Client: My target is an anti-sigma factor antagonist from Bacillota, and my binder is a nanobody at a site where helices meet a strand.

Target sequence: MDNHIEIEKVHHLLIVHFYGEIDSVMAPVYRGQLSDLIDESEEDVIFDFEKTSFIDSSGIGLVLGRYNQLRFEHRTLILTGLNPVAYRLFELTGMFQIMPYYESIERLKEGTL

Starting nanobody: EVQLVESGGGLVQPGGSLRLSCAASGFTISTYTMGWFRQAPGQEREFVALISSPGSLIDYSDSARGRFTISRDNAKNTVYLQMNSLKPEDTGVYFCAASSRRYTRSPESYIYWGQGTQVTVSS

How do they fit together?

Consultant: All the structures and binding effects here come from computation rather than measurement. Numbering is sequential along each chain, not an antibody scheme. The target offers I5 and I7 on the strand, and V29, G32, Q33, D36, L37 and E40 on a helical surface.

In the binder's CDR2 loop, S56 and I58 pair backbone to backbone with that strand, while L57 rests against target I5, I7 and Q33. Binder S52, S56 and the S53 backbone hydrogen-bond to Q33. In CDR3, R102 and Y103 cover the area around target D36, and T104 and the R105 backbone bond to target E40. Framework residue R65 reaches the backbone of target I7. Each variant is compared with the best design so far, called the parent.

Client: For binding to the target, is the binder's Y103→D variant an upgrade or a downgrade?

Consultant: A large predicted downgrade. The tyrosine lies against target D36 and L37, and with aspartate the nanobody cannot be placed reliably. Losing the ring while putting a negative charge beside D36 is the likely cause. The starting design remains the parent.

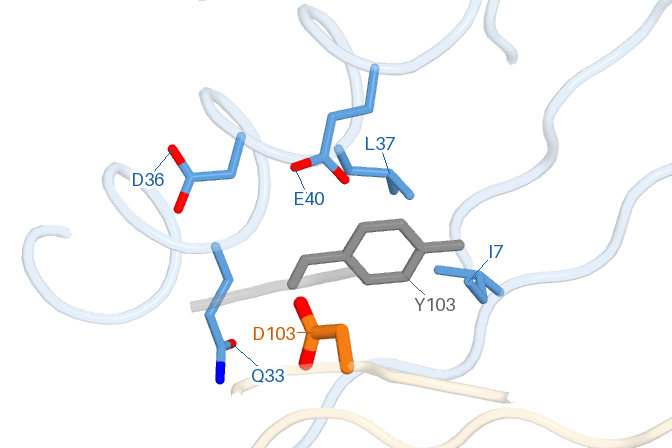
Y103→D near target I7, Q33, D36, L37 and E40, with the old side chain gray, the new one orange and target residues blue. These views use one predicted model apiece and draw its polar contacts as dashes; a bond that most other predictions lack is treated as absent in the text.

Client: What is the expected binding outcome of P54→D?

Consultant: Probably much improved binding. This CDR2 proline leans on target V29, whereas aspartate only grazes V29 and Q33, and the binder's S53 backbone loses its bond to Q33. Those contacts don't explain the gain, though removing a rigid proline may let the loop settle more comfortably. This variant becomes the parent.

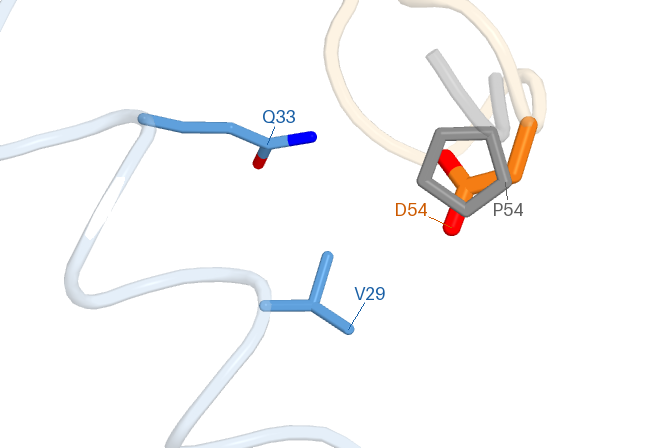
P54→D beside target V29 and Q33.

Client: What's the binding outcome of L57→I?

Consultant: A large predicted reduction. Leucine in CDR2 fits against target I5, I7 and Q33, between strand and helix, and the isoleucine variant has no dependable bound arrangement. Both side chains are hydrophobic and the same size, which suggests that shape matters: isoleucine branches closer to the backbone. Leucine stays.

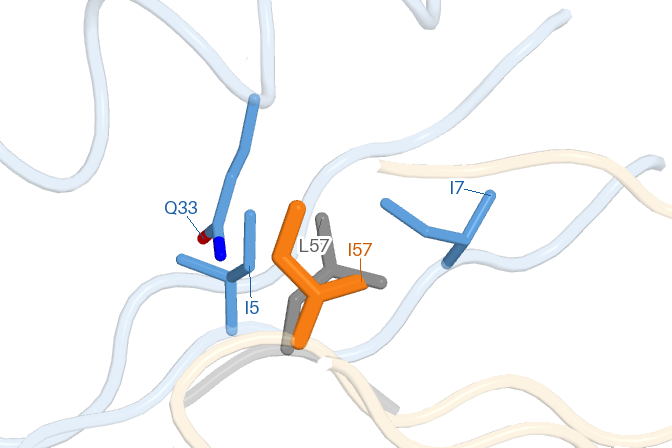
L57→I with target I5, I7 and Q33.

Client: Is R102→T an upgrade or a downgrade?

Consultant: A steep downgrade in modelled binding, so it is dropped. Threonine keeps the backbone bond to target D36 and the contact with Q33, but loses arginine's packing against G32 and D36 and its salt bridge to D36. Binder R101 gains a salt bridge to target E40. Reduced coverage of the helix may hurt, as may branching at the beta carbon, next to the backbone.

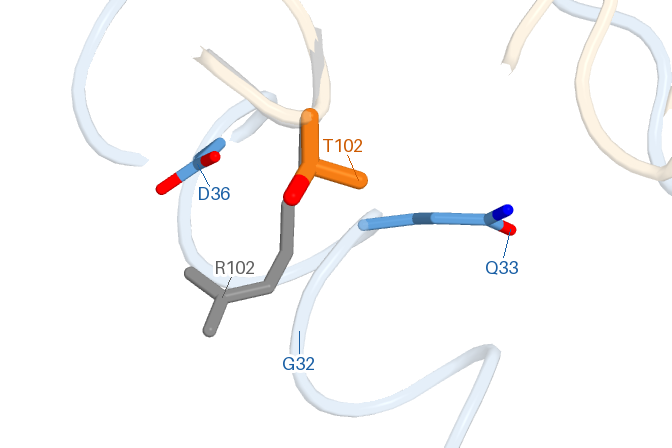
R102→T alongside target G32, Q33 and D36.

Client: What should I expect from S52→D?

Consultant: Probably much weaker binding, by the prediction. Aspartate hydrogen-bonds to target Q33 as serine does, but binder L57 loses contact with target I7. New contacts from binder S56 to target H4 and binder R101 to target E40 don't appear to compensate. I infer that a larger, charged group shifts how CDR2 sits. Serine is kept.

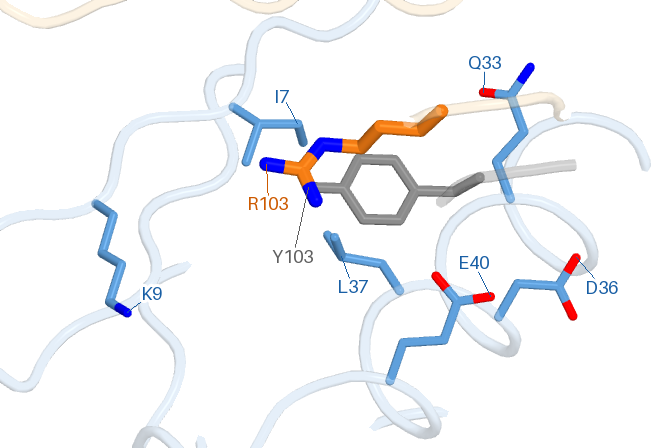
S52→D next to target Q33.

Client: What's the outcome of Y103→R?

Consultant: A sharp reduction in predicted binding. Tyrosine's fit against target D36 and L37 gives way to a complex too uncertain to interpret. Arginine might seem suited to the nearby acids, but its flexible, charged chain is probably a poor substitute for an aromatic ring beside L37. The parent stands.

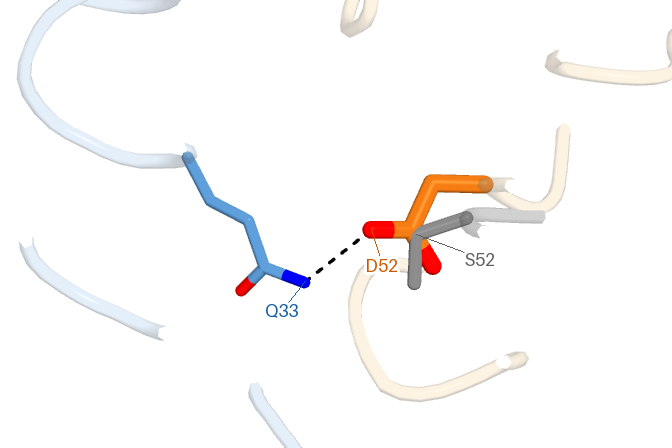
L37, D36, E40, Q33, I7 and K9 of the target around the binder's Y103→R change.

Client: Would L57→Y be an upgrade or a downgrade?

Consultant: A major downgrade, as computed. With tyrosine, no convincing placement on the target emerges. The space leucine occupies among target I5, I7 and Q33 may be too tight for a long, rigid ring, so the change is set aside.

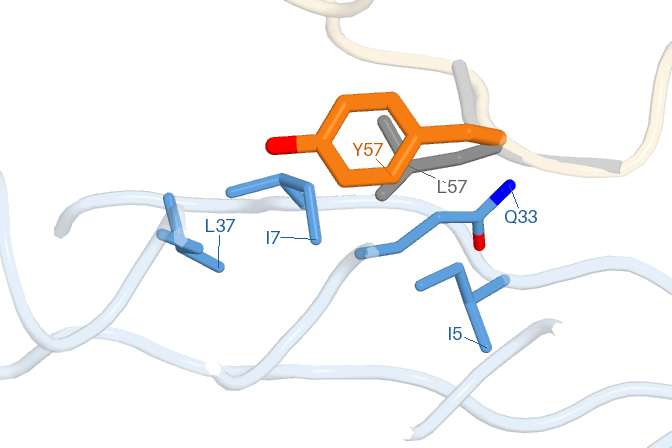
L57→Y among target I5, I7, Q33 and L37.

Client: What is the expected binding outcome of Y103→F?

Consultant: Probably greatly diminished binding in this parent, which keeps its tyrosine. Phenylalanine lacks only the hydroxyl and still lies against target D36 and L37, but binder R101 loses a salt bridge to D36. The cost may come through the surrounding loop, since the ring's own contacts don't account for it.

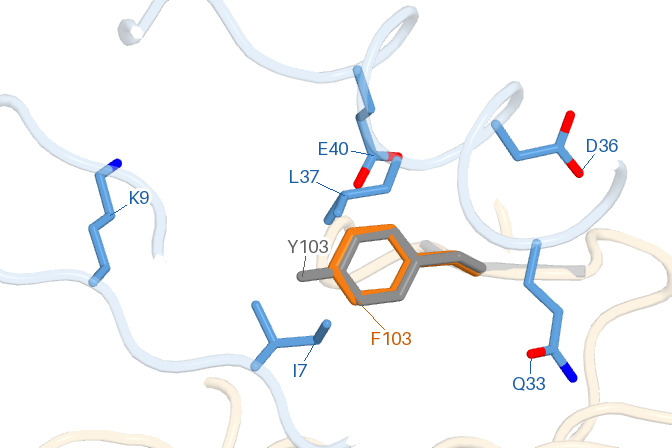
Y103→F with target I7, K9, Q33, D36, L37 and E40.

Client: What's the binding outcome of S106→R?

Consultant: A predicted improvement. In the parent, this CDR3 serine hydrogen-bonds to target E40 through its backbone and side chain. Arginine instead lies along E40 and bonds to that residue's backbone. A long, positive side chain plausibly suits this acidic end of the helix. The change joins P54→D in the new parent.

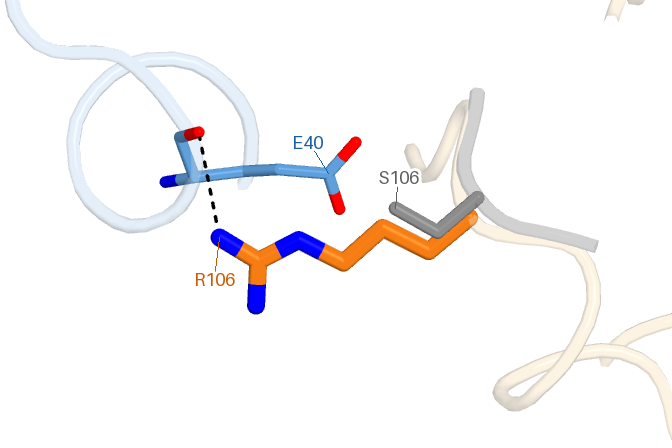
S106→R beside target E40.

Client: And R106→E, upgrade or downgrade?

Consultant: A downgrade in the prediction. Glutamate still touches target E40, but it gives up the bond to the E40 backbone and brings negative charges together. That supports the idea that charge matters here, and arginine is retained.

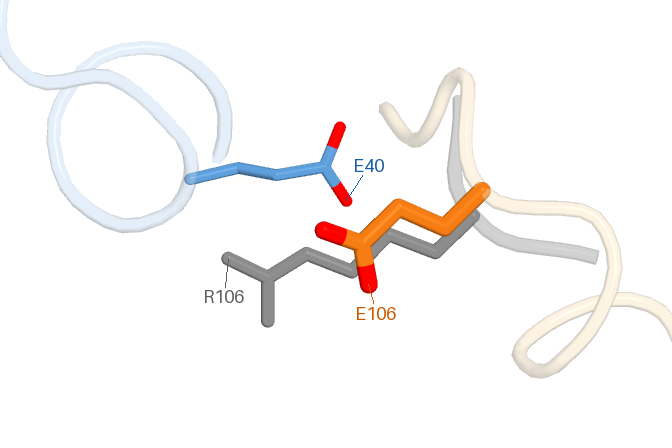
R106→E beside target E40.

Client: What outcome is expected for R102→D?

Consultant: Probably improved binding. In this parent, arginine touches target D36 without forming a salt bridge. Aspartate gives up that packing but keeps the backbone bond to D36 and the contacts with G32 and Q33. Binder Y103 gains a backbone bond to D36, and binder S56 meets target H4. Meanwhile, binder I58 loses its pairing with target I5 and I7, and binder R65 leaves target E8.

Aspartate also sits close to the like charge of D36, so the contacts give no simple explanation. Perhaps a compact polar residue helps CDR3 seat on the helix. The change is carried forward with P54→D + S106→R.

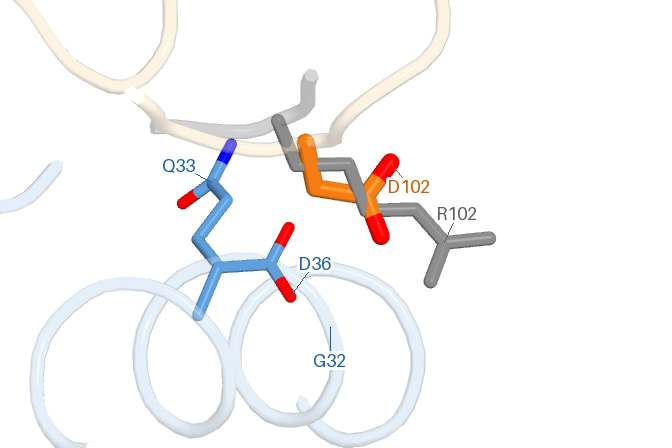
R102→D with target G32, Q33 and D36.

Client: What does S56→I do to binding?

Consultant: It brings a large predicted reduction. Isoleucine keeps the backbone pairing with target I5 and the contact with H4, and also reaches V29 and Y30. However, serine's hydrogen bond to target Q33 disappears, and binder L57 comes away from target I7. The added hydrophobic contact apparently cannot replace a small, well-placed hydroxyl, so serine stays.

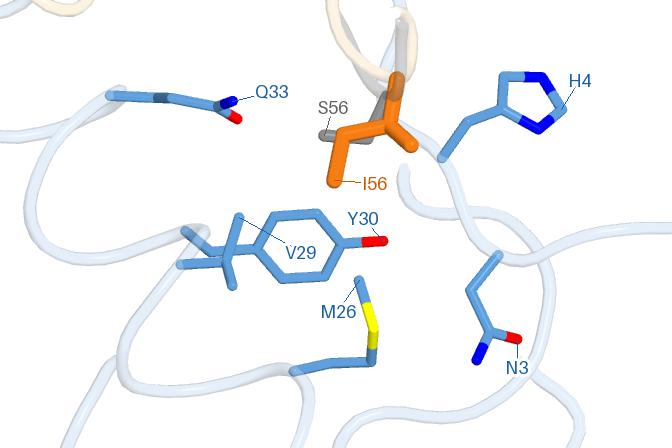
S56→I among target N3, H4, M26, V29, Y30 and Q33.

Client: Is the D102→I variant an upgrade or a downgrade?

Consultant: A large computed downgrade, and aspartate is kept. Isoleucine adds packing against target D36, binder I58 regains its strand pairing, and binder Y60 meets target E6. Yet binder Y103 loses its packing and backbone bond to D36, and the R105 backbone lets go of target E40. Isoleucine is beta-branched like threonine, suggesting that this shape disturbs CDR3's fit on the helix.

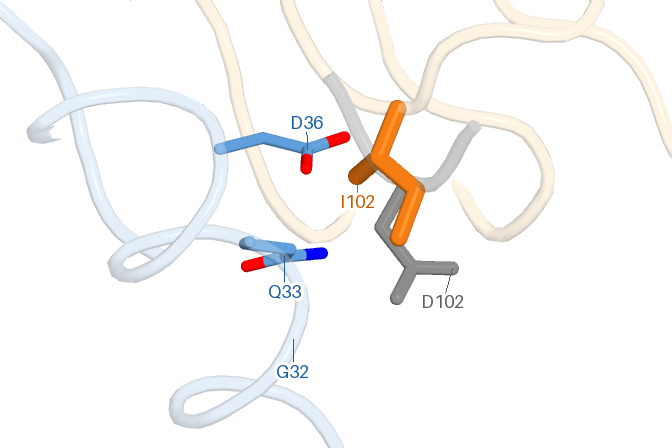
D102→I alongside target G32, Q33 and D36.

Client: What is the expected outcome of D102→N?

Consultant: Probably about unchanged binding. Asparagine has nearly the same shape as aspartate and preserves the contacts with target G32 and Q33 and the backbone bond to D36. Removing the like charge brings no clear benefit, so shape seems more important than charge here. The parent keeps aspartate.

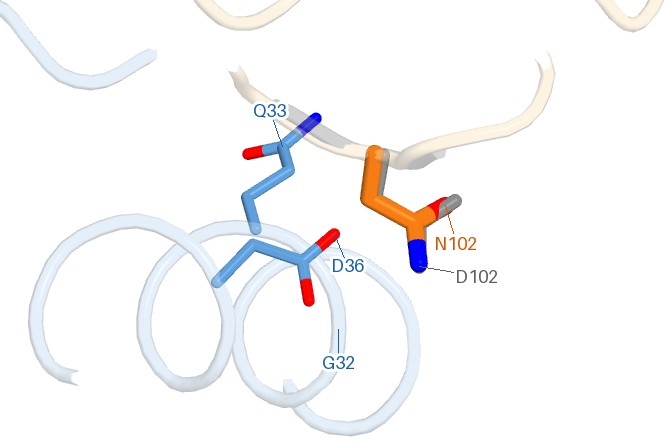
D102→N near target G32, Q33 and D36.

Client: What's the binding outcome of S52→R?

Consultant: A severe reduction is predicted. Serine hydrogen-bonds to target Q33, while the arginine variant has no trustworthy docked structure. Since larger residues of either charge fare badly, I suspect there is room only for something small and neutral. Serine remains.

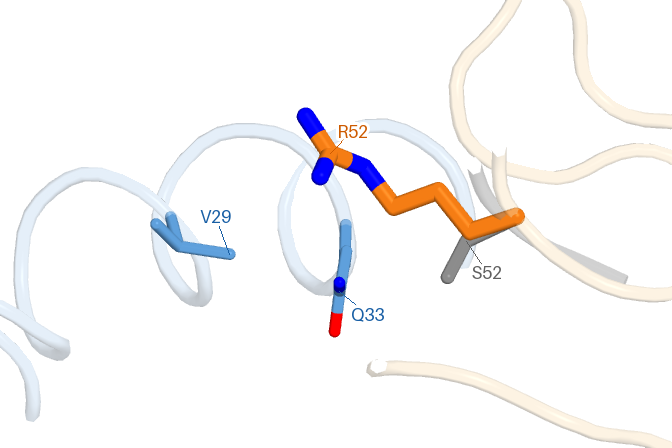
S52→R with target V29 and Q33.

Client: Is Y103→N an upgrade or a downgrade?

Consultant: A large modelled downgrade, so it is not adopted. In this parent, tyrosine contacts target I7, Q33, D36 and L37, with a backbone bond to D36. Asparagine merely brushes L37. Binder S52, S56 and R101 also lose contacts with target Q33, H4 and D36 respectively, although binder I58 regains its strand pairing and R65 returns to target E8. The ring seems to help position both loops.

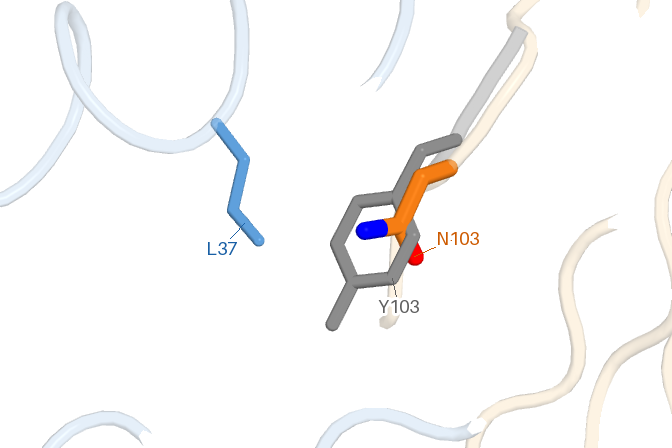
Y103→N near target L37, with the old binder laid onto the new pose.

Client: What is expected from Y103→F in the current parent?

Consultant: Probably little change in binding. Phenylalanine reproduces the contacts with target I7, Q33, D36 and L37, including the backbone bond. The same change is very costly in the parent lacking R102→D + S106→R, so tolerance for losing the hydroxyl seems to depend on the surrounding loop. Which of those changes is responsible is unresolved. Tyrosine stays.

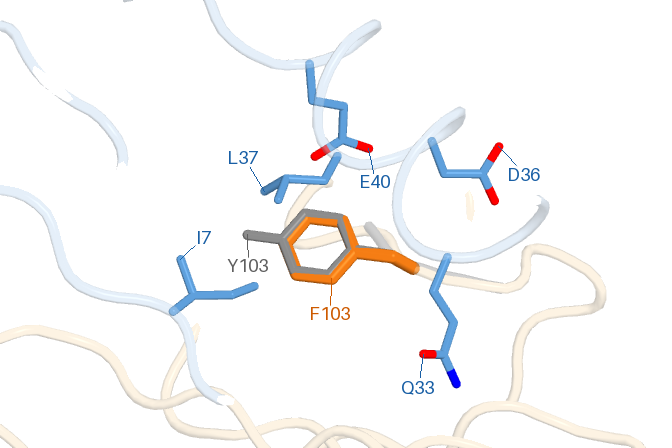
Y103→F among target I7, Q33, D36, L37 and E40.

Client: What's the outcome of Y103→K?

Consultant: A large reduction in computed binding, leaving the parent as it is. Tyrosine spans from target I7 to the helix, whereas lysine leaves the nanobody's position uncertain. As with arginine, a positive charge near target D36 and E40 appears unable to replace a broad, flat ring.

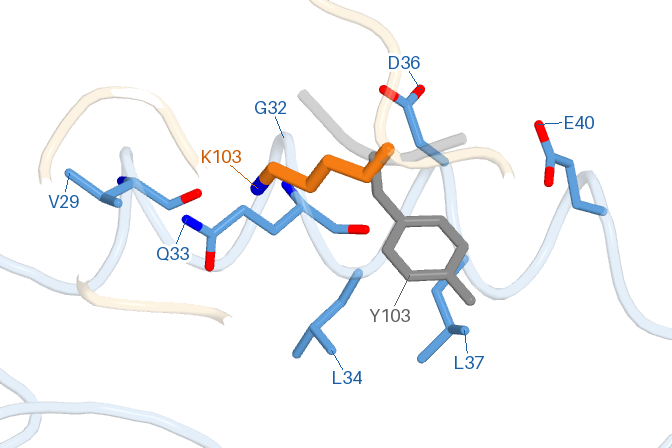
Y103→K laid onto the parent's pose, with target residues including Q33, D36, L37 and E40.

Client: For binding, is L57→K an upgrade or a downgrade?

Consultant: A heavy predicted downgrade, with no credible bound geometry. Leucine nestles against target I5, I7 and Q33, and lysine would probably bury a charge in that largely hydrophobic spot. Leucine is retained.

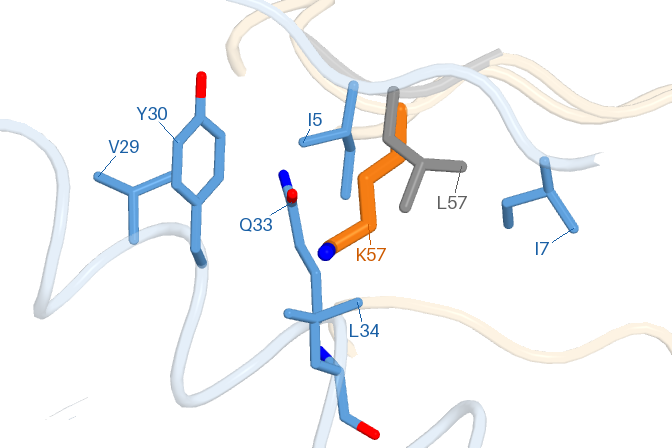
L57→K laid onto the parent's pose, with target I5, I7, V29, Y30, Q33 and L34.

Client: Which design comes out best overall?

Consultant: The one carrying P54→D + R102→D + S106→R. Its predicted binding is far better than the start's, and its interface is modelled with confidence, though whether it really binds is unknown.

Its sequence: EVQLVESGGGLVQPGGSLRLSCAASGFTISTYTMGWFRQAPGQEREFVALISSDGSLIDYSDSARGRFTISRDNAKNTVYLQMNSLKPEDTGVYFCAASSRDYTRRPESYIYWGQGTQVTVSS

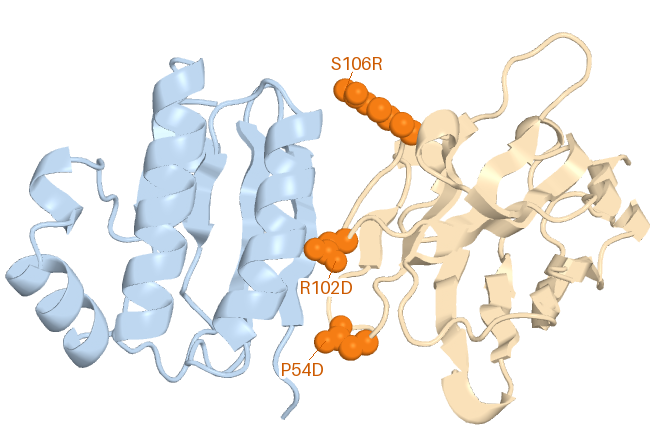
The whole final complex, with the target pale blue, the binder pale orange and the side chains that differ from the start as orange spheres.

Client: What does this target want from a binder?

Consultant: The predictions favor a close fit between the target's strand and helix, carried by binder positions 57 and 103. At 57 they favor leucine against target I5, I7 and Q33, well above isoleucine, tyrosine or lysine. At 103 they favor an aromatic ring against target I7, Q33, D36 and L37. Tyrosine is the safer choice, because phenylalanine matches it in only one of the loop settings tried.

Around target Q33, they favor small hydrogen-bonding serines at binder 52 and 56, with the backbone of 56 paired to target I5. Aspartate is preferred to proline at binder 54, despite little direct contact. In CDR3, they favor aspartate or asparagine at 102 and arginine at 106, alongside R101's salt bridge to target D36 and the bonds from T104 and the R105 backbone to target E40.

They argue against larger or charged residues at binder 52, hydrophobic bulk at 56, beta-branching at 102, charged or small polar replacements at 103, and an acid at 106. They also caution against choosing by charge alone: opposing the target's acids seems to help at 106, but at 102 and 103 shape appears to matter more.